# Substitutions in an antibody Fv against an HPr domain-containing protein

Target, an HPr domain-containing protein from Bacillota: MSEEKALVTIRNDVIHFRPIARLKDLGRKLDVDIYLSYQGETFSISSIIAITAWELQRGCQIEVLVRGTGDVSSELRTIVAFVEGGWGE

Starting antibody Fv: VH: QVQLVQSGAEVKKPGSSVKVSCKASGGTDDETVFSWVRQAPGQGLEYLGYILIFFDETNYNEKFKGRVTITADKSTSTAYMELSSLRSEDTAVYYCARELFSDSSREYYDDVWGQGTMVTVSS VL: DVVMTQSPLSLPVTLGQPASISCRSSQSLVGVRGNLFLNWFQQRPGQSPRRLIYKASNRDSGVPDRFSGSGSGTDFTLKISRVEAEDVGVYYCMQSKKSNYTFGQGTKLEIK

In silico complex, binder last:
């Protein structure tokens, strides 16, 4: 198992459960596991409702960790671009 | 006016499994969360877990992780709870509840509860 | 697990008088934005539970305004300003801050 991580800053006014679900779906399509960390808490992206409780909004910094088999650098770049691009909003 | 109808009472032997169904009469959507709660005779409420049905997100009480499985069928608006390796202390009324989780307000609303399903575990 | 402790466990009340139920959590229920993840449920005799209060102080739709919730951090209170016969039942607090949701032991309210 390989893992890569990046810090990203939220650009959306607020992150609701549907954007989180889109990121979960992207991870499934890329065949990687995604974990998010914020203020000392870490959840798998599959924990949609738990992540909404963070009430992520513009200016929040989170850590994105991508885990998979083999090199996951391109998957991380894709996921970072999705998150920084506004989570499909 | 949504109603939740649960499957009927069950009598089970220790070591077996039970699967309880919960059908929502008004259908389901991407805000729909089904929760399962049990109540042993004369006791309080105990949370088992939930499913966010359209996104297939499940969460389980750690006490039951490995024995409880929560699933759903979107086409029939039905949630299921299966409890395996039954013990006498699993004798309880099992309730399903449906709530809506507002994406915009991030709040649960409009809880509706099923009638409960008595599961009795005895030899 | 977050332990939820209610008091009293039995609450006999005269019709028309106020009632107060306390709930204490073993951990803070304050979210990152200041919301209080504490809920109150009512279970009338022979019935399924229903939620009365969410986020410590917000009444659900259809809940009479004689019910109110308050609290902070780890200490929470449900108040009924004037108890009516239909209020008989068991009241539970529940924390929803941690995903392993937990209930208090229940408080049985009855008319004396």
């Amino acid at each position: 198992m390989s893992e890569e991580k990046a810090l990203v800053t939220i650009r959306n006014d607020v992150i609701h459960f549907r954007p989180i679900a889109r990121l979960k779906d992207l991870g499934r399509k890329l065949d990687v596991d995604i974990y998010l960390s914020y203020q000392g808490e870490t959840f798998s992206i599959s924990s949609i409702i738990a992540i909404t409780a963070w009430e992520l909004q513009r200016g929040c910094q989170i850590e994105v960790l991508v885990r998979g088999t083999g090199d996951v650098s391109s998957e991380l770049r894709t996921i970072v671009a999705f998150v920084e691009g506004g989570w499909g909003e | 006016q949504v109603q939740l109808v649960q499957s009927g009472a069950e009598v089970k032997k220790p070591g077996s499994s039970v699967k309880v169904s919960c059908k929502a009469s008004g259908g389901t959507d991407d805000e729909t969360v089904f929760s399962w709660v049990r109540q042993a005779p004369g006791q309080g409420l105990e949370y088992l877990g939930y499913i966010l049905i359209f996104f297939d997100e499940t969460n389980y009480n750690e006490k039951f992780k490995g024995r409880v499985t929560i699933t759903a069928d979107k086409s029939t608006s039905t949630a299921y709870m299966e409890l395996s390796s039954l013990r006498s202390e699993d004798t309880a009324v099992y309730y399903c509840a449906r709530e809506l989780f507002s994406d915009s307000s991030r709040e649960y609303y409009d809880d509706v509860w099923g009638q409960g399903t008595m599961v009795t575990v005895s030899s | 697990d977050v332990v939820m402790t209610q008091s009293p466990l039995s609450l006999p009340v005269t019709l028309g008088q106020p009632a107060s139920i306390s709930c204490r959590s073993s951990q803070s229920l304050v979210g990152v934005r200041g919301n209080l993840f504490l809920n109150w449920f009512q279970q009338r005799p022979g019935q399924s539970p229903r939620r009365l209060i969410y986020k410590a102080s917000n009444r659900d739709s259809g809940v009479p305004d004689r019910f109110s919730g308050s609290g902070s951090g780890t200490d929470f209170t449900l108040k009924i300003s004037r108890v009516e016969a239909e209020d008989v039942g068991v009241y539970y607090c529940m924390q929803s801050k941690k995903s392993n949701y937990t209930f208090g032991q229940g408080t049985k309210l009855e008319i004396k």

Residues are numbered sequentially along each chain, not by an antibody scheme. Every structure and binding effect described here is computed rather than measured.

The site on the target has a hydrophobic patch formed by the helical residues F17, A21, I48 and I49, bordered by H16 and the basic R18. It extends past target T52, A53 and W54 to a loop carrying E55, L56 and Q57, and to the strand residues Y38, E41 and C60. The heavy chain covers the hydrophobic patch and target R18, while the light chain mainly meets target W54 and E55.

Each trial modifies the baseline, the best design so far, and is compared with it. The first baseline is the starting design.

## Trial 1: heavy-chain D103->M + Y108->R + light-chain V32->Y + R33->Y

This combination is predicted to bind far worse. In the baseline, heavy-chain D103 in CDR-H3 forms a salt bridge with target R18 and hydrogen bonds with target H16 and the backbone of F17 and R18. Heavy-chain Y108 rests on target I49. In CDR-L1, light-chain V32 meets target W54, and light-chain R33 meets target E55 and Q57.

The variant cannot be placed reliably, so its contacts are unknown. Methionine cannot replace the polar bonds of aspartate, which is a plausible cost, but any of the substitutions may contribute.

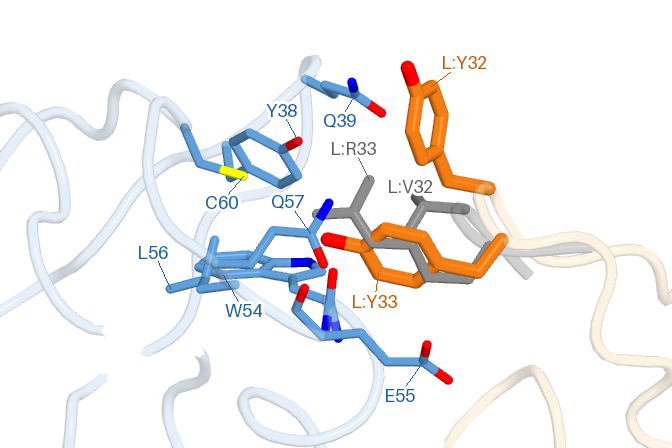
Light-chain R33->Y + V32->Y, overlaid on the baseline pose near target Y38, W54 and E55, with old side chains gray, new ones orange and target residues blue. Here and below, any dashes link polar atoms that lie close in one sampled model; some don't hold up in repeat predictions, and the text doesn't count them.

## Trial 2: light-chain V32->P

Predicted affinity decreases sharply with proline at this CDR-L1 position. The original valine lies against target W54, and the variant has no dependable binding geometry. Proline restricts the backbone and removes its amide hydrogen, so it may favor a loop shape that fits poorly with the surrounding residues of this baseline.

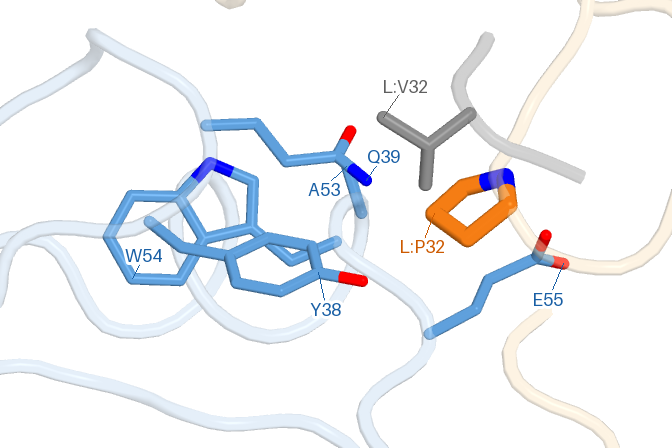
Light-chain V32->P beside target Y38, Q39 and W54.

## Trial 3: heavy-chain S104->T

Threonine at this CDR-H3 position is predicted to be harmful. The serine only grazes target H16, and the variant's placement is uncertain. Threonine keeps the hydroxyl and adds a methyl branch close to the backbone, but the contacts do not explain why that matters here.

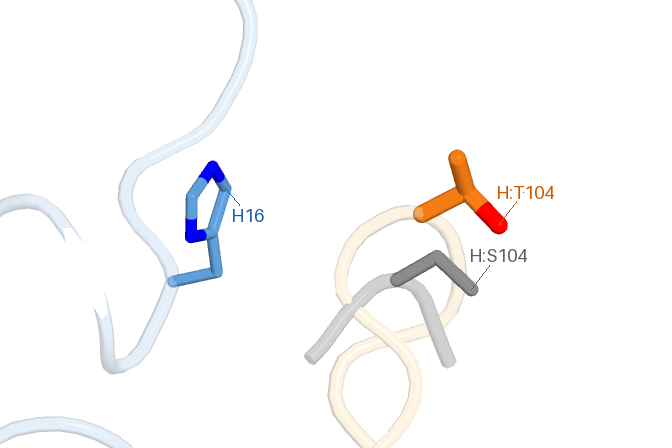
Heavy-chain S104->T beside target H16.

## Trial 4: heavy-chain Y50->W

With tryptophan at this CDR-H2 position, the design is predicted to bind much worse. The tyrosine sits against target I49, whereas no trustworthy arrangement emerges for the variant. Both side chains are aromatic, so the difficulty may be the larger ring or the missing hydroxyl. The starting design remains the baseline.

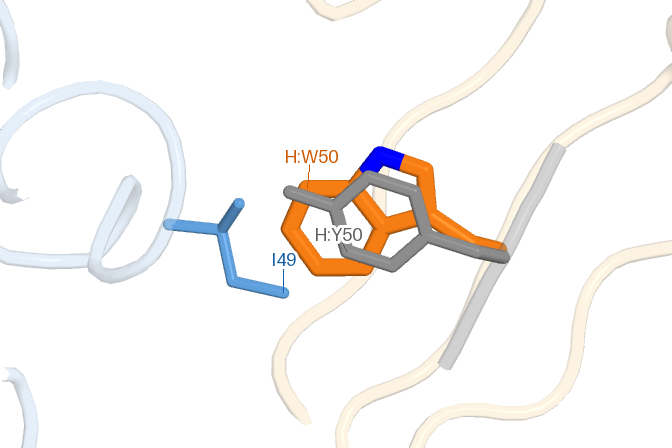
Heavy-chain Y50->W, overlaid on the baseline pose beside target I49.

## Trial 5: heavy-chain F101->L + R106->F + light-chain V32->P + N35->S

Predicted affinity increases greatly, and all four substitutions enter the baseline. In CDR-H3, heavy-chain L101 keeps the contact with target F17 and exchanges target T52 for I49. Heavy-chain F106 lies against target V14, E55 and L56, where arginine meets T52 and E55. Both positions thus acquire more hydrophobic partners, which plausibly shields more nonpolar surface from water.

In CDR-L1, light-chain P32 touches target Y38 as well as W54, and light-chain S35 preserves the hydrogen bond to target E55. Elsewhere, heavy-chain E31 gains contact with target F17 and a salt bridge to R18, and light-chain R33 reaches target C60. Heavy-chain D103 loses its packing against target H16.

No single substitution can take the credit. The same proline is predicted to be harmful alone in trial 2, which suggests that its effect depends on the accompanying changes.

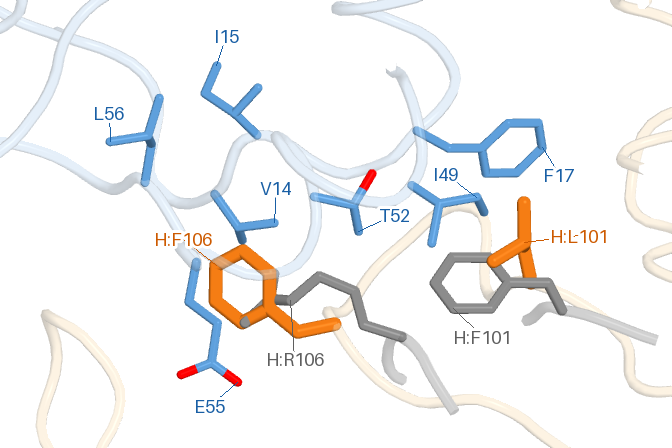
Heavy-chain R106->F + F101->L among target V14, F17, I49, T52, E55 and L56.

## Trial 6: heavy-chain Y50->G + S102->M + D103->P + light-chain S35->P

Together these substitutions are predicted to be very harmful. Glycine at heavy-chain 50 removes the ring that covers target I49. Heavy-chain P103, with neither a charge nor an amide hydrogen, loses the salt bridge to target R18 and the backbone hydrogen bond to H16. Light-chain P35 gives up the hydrogen bond to target E55.

Heavy-chain M102 does settle against target F17 and I49, where serine makes little contact, but the added packing apparently cannot repay the losses.

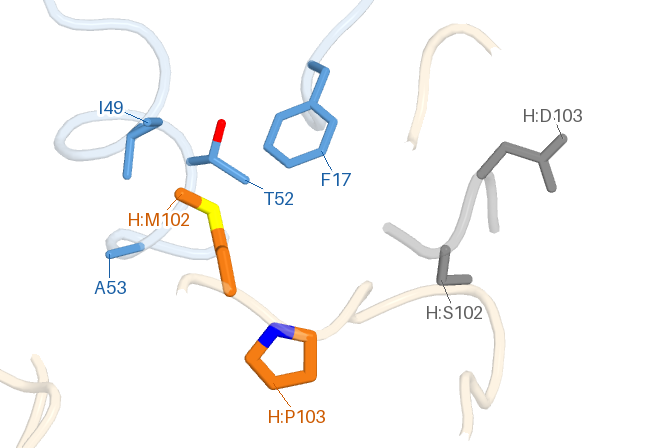
Heavy-chain D103->P + S102->M near target F17, I49 and T52, with the baseline overlaid on the variant's pose.

## Trial 7: heavy-chain V33->M + E57->M + light-chain P32->S + F37->Y

The variant is predicted to bind far worse, and it shifts on the target. In the baseline, heavy-chain E57 in CDR-H2 hydrogen bonds to the backbone of target I48 and I49. Methionine lacks the carboxylate and instead lies against target A21, K24, S46 and I48. Heavy-chain F55 also loses its hold on target K24 and I48.

Heavy-chain M33 in CDR-H1 gains packing against target I49. Light-chain S32 trades proline's ring contacts for hydrogen bonds with target W54 and E55, and light-chain Y37 also bonds to target E55. New contacts apparently count for little when the established fit is disturbed.

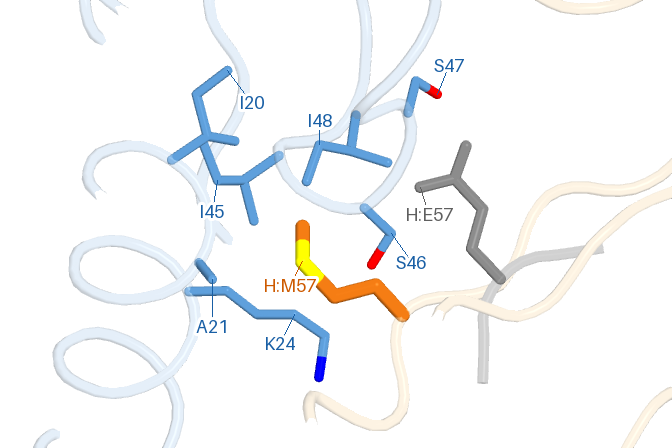
Heavy-chain E57->M near target A21, K24, S46, S47 and I48.

## Trial 8: heavy-chain L101->D + S102->M + D103->E + F106->M

Predicted affinity decreases steeply with this CDR-H3 combination. No reliable complex emerges, so only the old contacts can guide an explanation. Aspartate at heavy-chain 101 puts a charge where leucine meets target F17 and I49, and burying an unpaired charge is usually costly. Heavy-chain E103 keeps its charge but has a longer reach, which may not suit target R18. Heavy-chain M106 replaces the ring beside target V14 and L56 with a flexible chain.

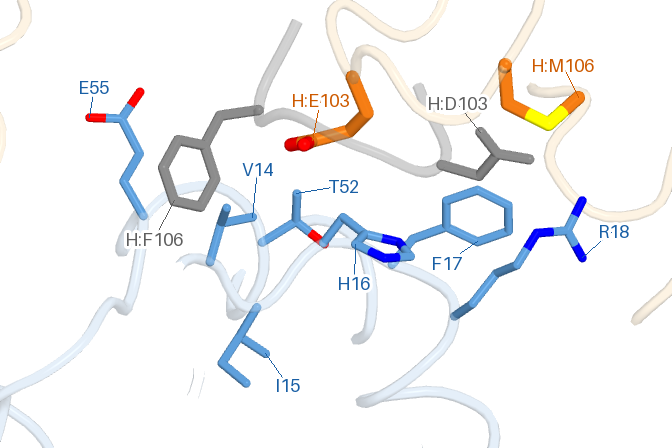
Heavy-chain D103->E + F106->M, overlaid on the baseline pose near target V14, H16, R18 and E55.

## Trial 9: heavy-chain L101->I + S105->R + F106->N + light-chain P32->A

This set is predicted to be strongly harmful. Heavy-chain I101 retains target F17 but loses I49, suggesting that the position of the side-chain branch matters. Heavy-chain N106 hydrogen bonds to target E55 but abandons V14 and L56. Heavy-chain R105, like the serine it replaces, hardly reaches the target.

Light-chain A32 keeps target Y38 and exchanges W54 for E55. The common thread, and a likely cause, is the loss of hydrophobic contact.

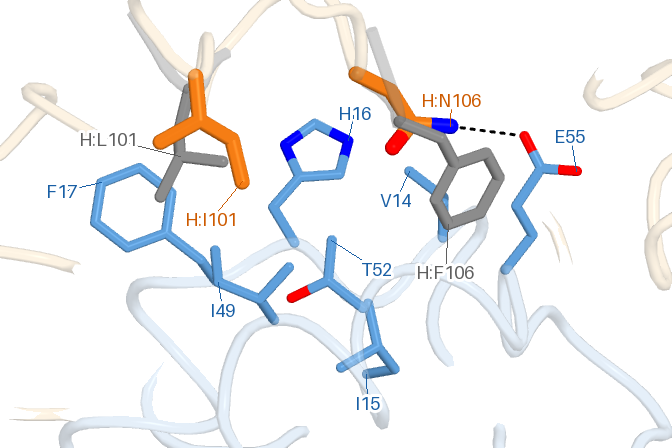
Heavy-chain F106->N + L101->I among target V14, F17, I49 and E55.

## Trial 10: heavy-chain F55->P + L101->D + S104->T + light-chain S35->T

The design is predicted to bind much worse, and its position on the target is unresolved. In the baseline, heavy-chain F55 in CDR-H2 covers target F17, A21 and I48, while its backbone bonds to target K24. Proline removes that aromatic surface and may distort the loop. Aspartate again replaces the leucine facing the same hydrophobic patch, and heavy-chain S104->T is already predicted to be harmful in trial 3. The effect of light-chain T35 cannot be separated from these.

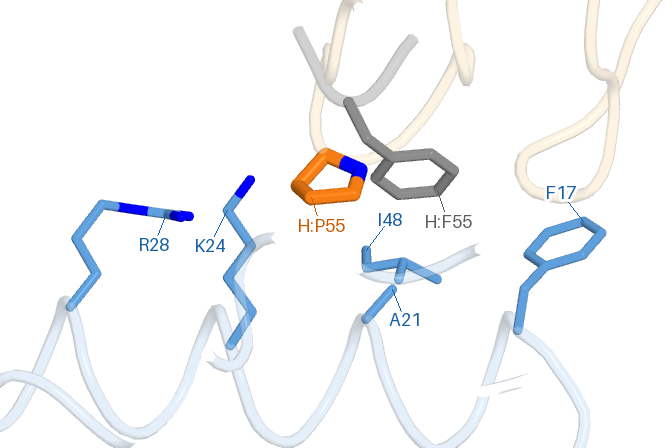
Heavy-chain F55->P beside target F17, A21, K24 and I48.

## Trial 11: heavy-chain L101->I + F106->I + Y108->F + light-chain S35->I

A large decrease in predicted affinity follows. Heavy-chain I101 again misses target I49. Heavy-chain I106 makes no lasting contact in place of the ring on target V14, E55 and L56, and heavy-chain F108 loses tyrosine's faint touch on target I49. Light-chain I35 rests against target E55 but has no hydroxyl to bond with it. Hydrophobicity alone seems insufficient without the shape and reach to fit.

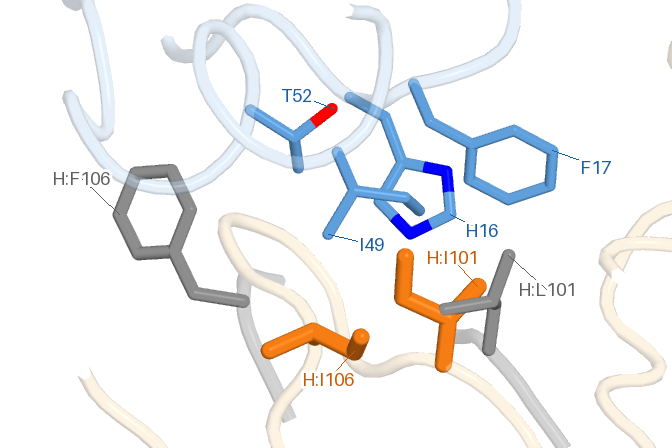
Heavy-chain F106->I + L101->I near target H16, F17, I49 and T52, with the baseline overlaid on the variant's pose.

## Trial 12: light-chain P32->D

Aspartate here is predicted to be very harmful. Proline nestles against target Y38 and W54, whereas aspartate only brushes target Y38 and Q39. The losses spread: light-chain R33 leaves target C60, light-chain F37 leaves target A53, and heavy-chain L101 leaves target I49, although heavy-chain V33 picks up that contact.

This single substitution isolates the position. The target's aromatic rings probably suit a compact nonpolar partner better than a strongly hydrated carboxylate.

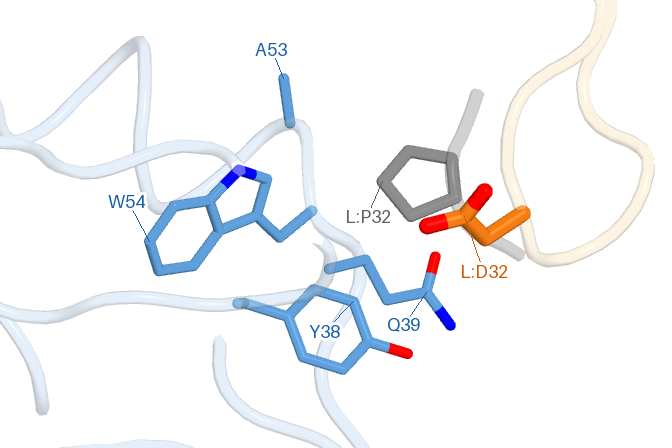
Light-chain P32->D beside target Y38, Q39, A53 and W54.

## Trial 13: heavy-chain F55->Y + L101->F + F106->R + light-chain P32->V

This variant, which undoes most of trial 5, is predicted to bind worse. Heavy-chain F101 now only skims target I49. Heavy-chain R106 leaves target V14, E55 and L56 for H16 and comes close to target R18, where the positive charges may repel. The salt bridge from heavy-chain E31 to target R18 also disappears.

Heavy-chain Y55 keeps target A21 and I48 but loses F17. Light-chain V32 retains target Y38 and W54 and adds Q39 and E41, so the visible losses lie mainly on the heavy chain.

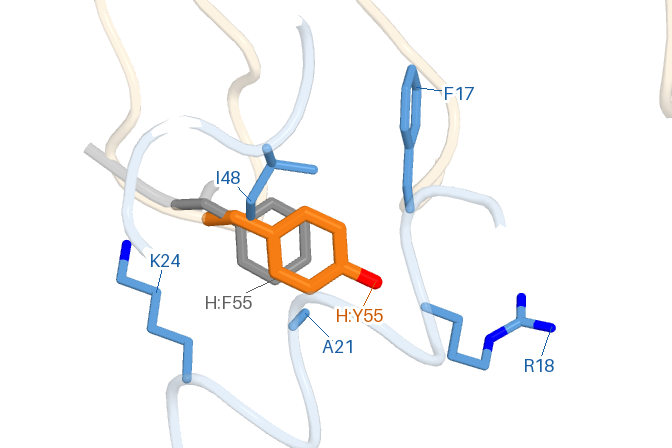
Heavy-chain F55->Y beside target F17, A21, K24 and I48.

## Trial 14: heavy-chain F106->R + light-chain R33->L + S35->H + K55->H

Predicted affinity decreases. Heavy-chain R106 this time lies on target T52 and A53, so repulsion from target R18 cannot be a general explanation for arginine here. What trials 13 and 14 share at this position is the loss of packing on target V14, E55 and L56.

In CDR-L2, light-chain H55 loses lysine's salt bridge to target E55, as expected for a mostly neutral side chain. Light-chain H35 still bonds to target E55, while light-chain L33 keeps target E55 and Q57 but not C60.

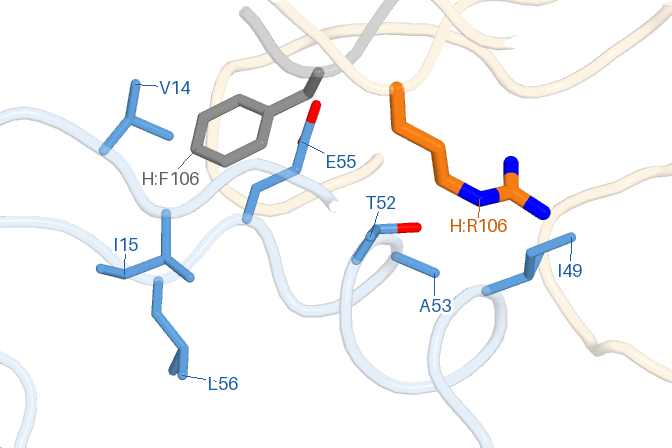
Heavy-chain F106->R among target V14, T52, A53, E55 and L56.

## Trial 15: light-chain R33->Q

Glutamine at this CDR-L1 position is predicted to be helpful, and it joins the baseline. Arginine lies along target E55, Q57 and C60 without forming a salt bridge. Glutamine stays against target E55 and makes hydrogen bonds to target Y38 and the backbone of W54. Light-chain F37 also gains contact with target E55. The shorter, neutral amide appears to match the nearby polar groups better, even though it gives up a positive charge beside an acidic residue.

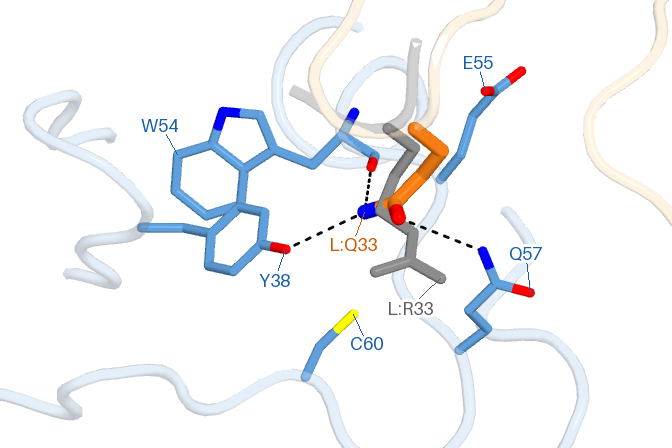
Light-chain R33->Q among target Y38, W54, E55, Q57 and C60.

## Trial 16: heavy-chain S104->F + S105->D + F106->L + light-chain S35->D

With these substitutions the design is predicted to bind far worse. Light-chain D35 replaces a hydrogen bond to target E55 with a nearby negative charge, which probably repels it. Heavy-chain L106 touches target H16 instead of V14, E55 and L56. Heavy-chain F104 and D105 remain as marginal to the interface as the serines they replace, and offer no evident compensation.

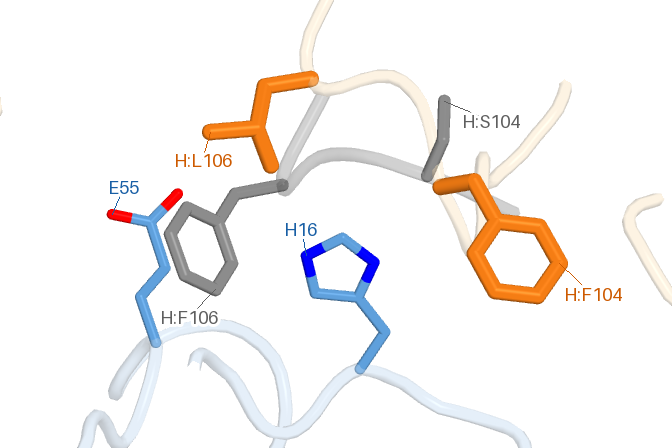
Heavy-chain F106->L + S104->F near target H16 and E55, with the baseline overlaid on the variant's pose.

## Trial 17: heavy-chain F55->Y

Tyrosine here is predicted to be harmless, with essentially no change, and the baseline keeps phenylalanine. Either ring covers target F17, A21 and I48, and the backbone hydrogen bond to target K24 persists. Elsewhere, heavy-chain F106 loses target L56 and light-chain F37 loses target E55, perhaps offset by heavy-chain E107 no longer lying near the like charge of target E55. The result suggests that the predicted loss in trial 13 comes from its other substitutions.

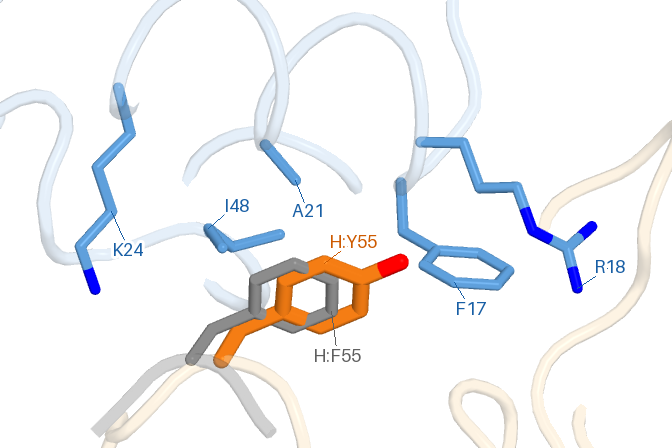
Heavy-chain F55->Y near target F17, R18, A21, K24 and I48.

## The resulting design

The best design overall is the baseline set in trial 15: VH: QVQLVQSGAEVKKPGSSVKVSCKASGGTDDETVFSWVRQAPGQGLEYLGYILIFFDETNYNEKFKGRVTITADKSTSTAYMELSSLRSEDTAVYYCARELLSDSSFEYYDDVWGQGTMVTVSS VL: DVVMTQSPLSLPVTLGQPASISCRSSQSLVGPQGSLFLNWFQQRPGQSPRRLIYKASNRDSGVPDRFSGSGSGTDFTLKISRVEAEDVGVYYCMQSKKSNYTFGQGTKLEIK

It carries heavy-chain F101->L + R106->F and light-chain V32->P + R33->Q + N35->S. It is predicted to bind far better than the starting design, and its interface is modelled with confidence.

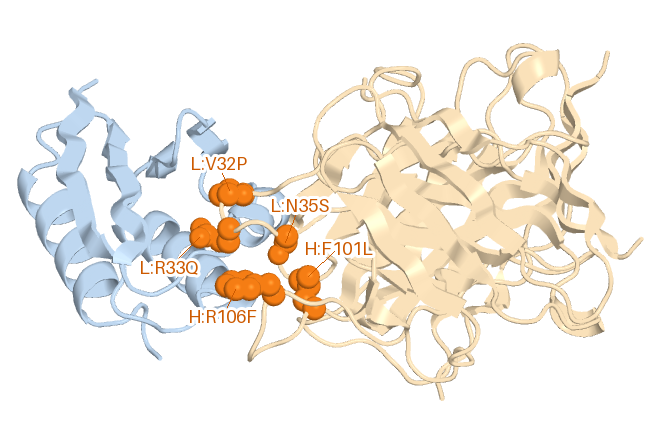
The whole final complex, with the target pale blue, the binder pale orange and side chains that differ from the start shown as orange spheres.

## What this target wants from a binder

The predictions favor well-fitted hydrophobic cover over target F17, A21, I48 and I49. That means tyrosine at heavy-chain 50, phenylalanine or tyrosine at heavy-chain 55, and leucine at heavy-chain 101. Phenylalanine at heavy-chain 106 extends the cover to target V14 and L56. Proline at light-chain 32 suits target Y38 and W54, though only in company with the other changes of trial 5.

Around this packing, they favor specific polar partners. Acidic heavy-chain D30, E31 and D103 gather at target R18, and heavy-chain E57 bonds to the backbone of target I48 and I49. Target E55 takes a hydrogen bond from light-chain S35 and a salt bridge from light-chain K55, while the amide of light-chain Q33 links target Y38 and W54.

The predictions disfavor tryptophan at heavy-chain 50, threonine at heavy-chain 104 and aspartate at light-chain 32, each tested alone. With less certainty, because the evidence comes from combinations, they also argue against aspartate or isoleucine at heavy-chain 101, losing the ring at heavy-chain 106, adding an acid beside target E55, and trading the carboxylates of heavy-chain E57 and D103 for nonpolar side chains.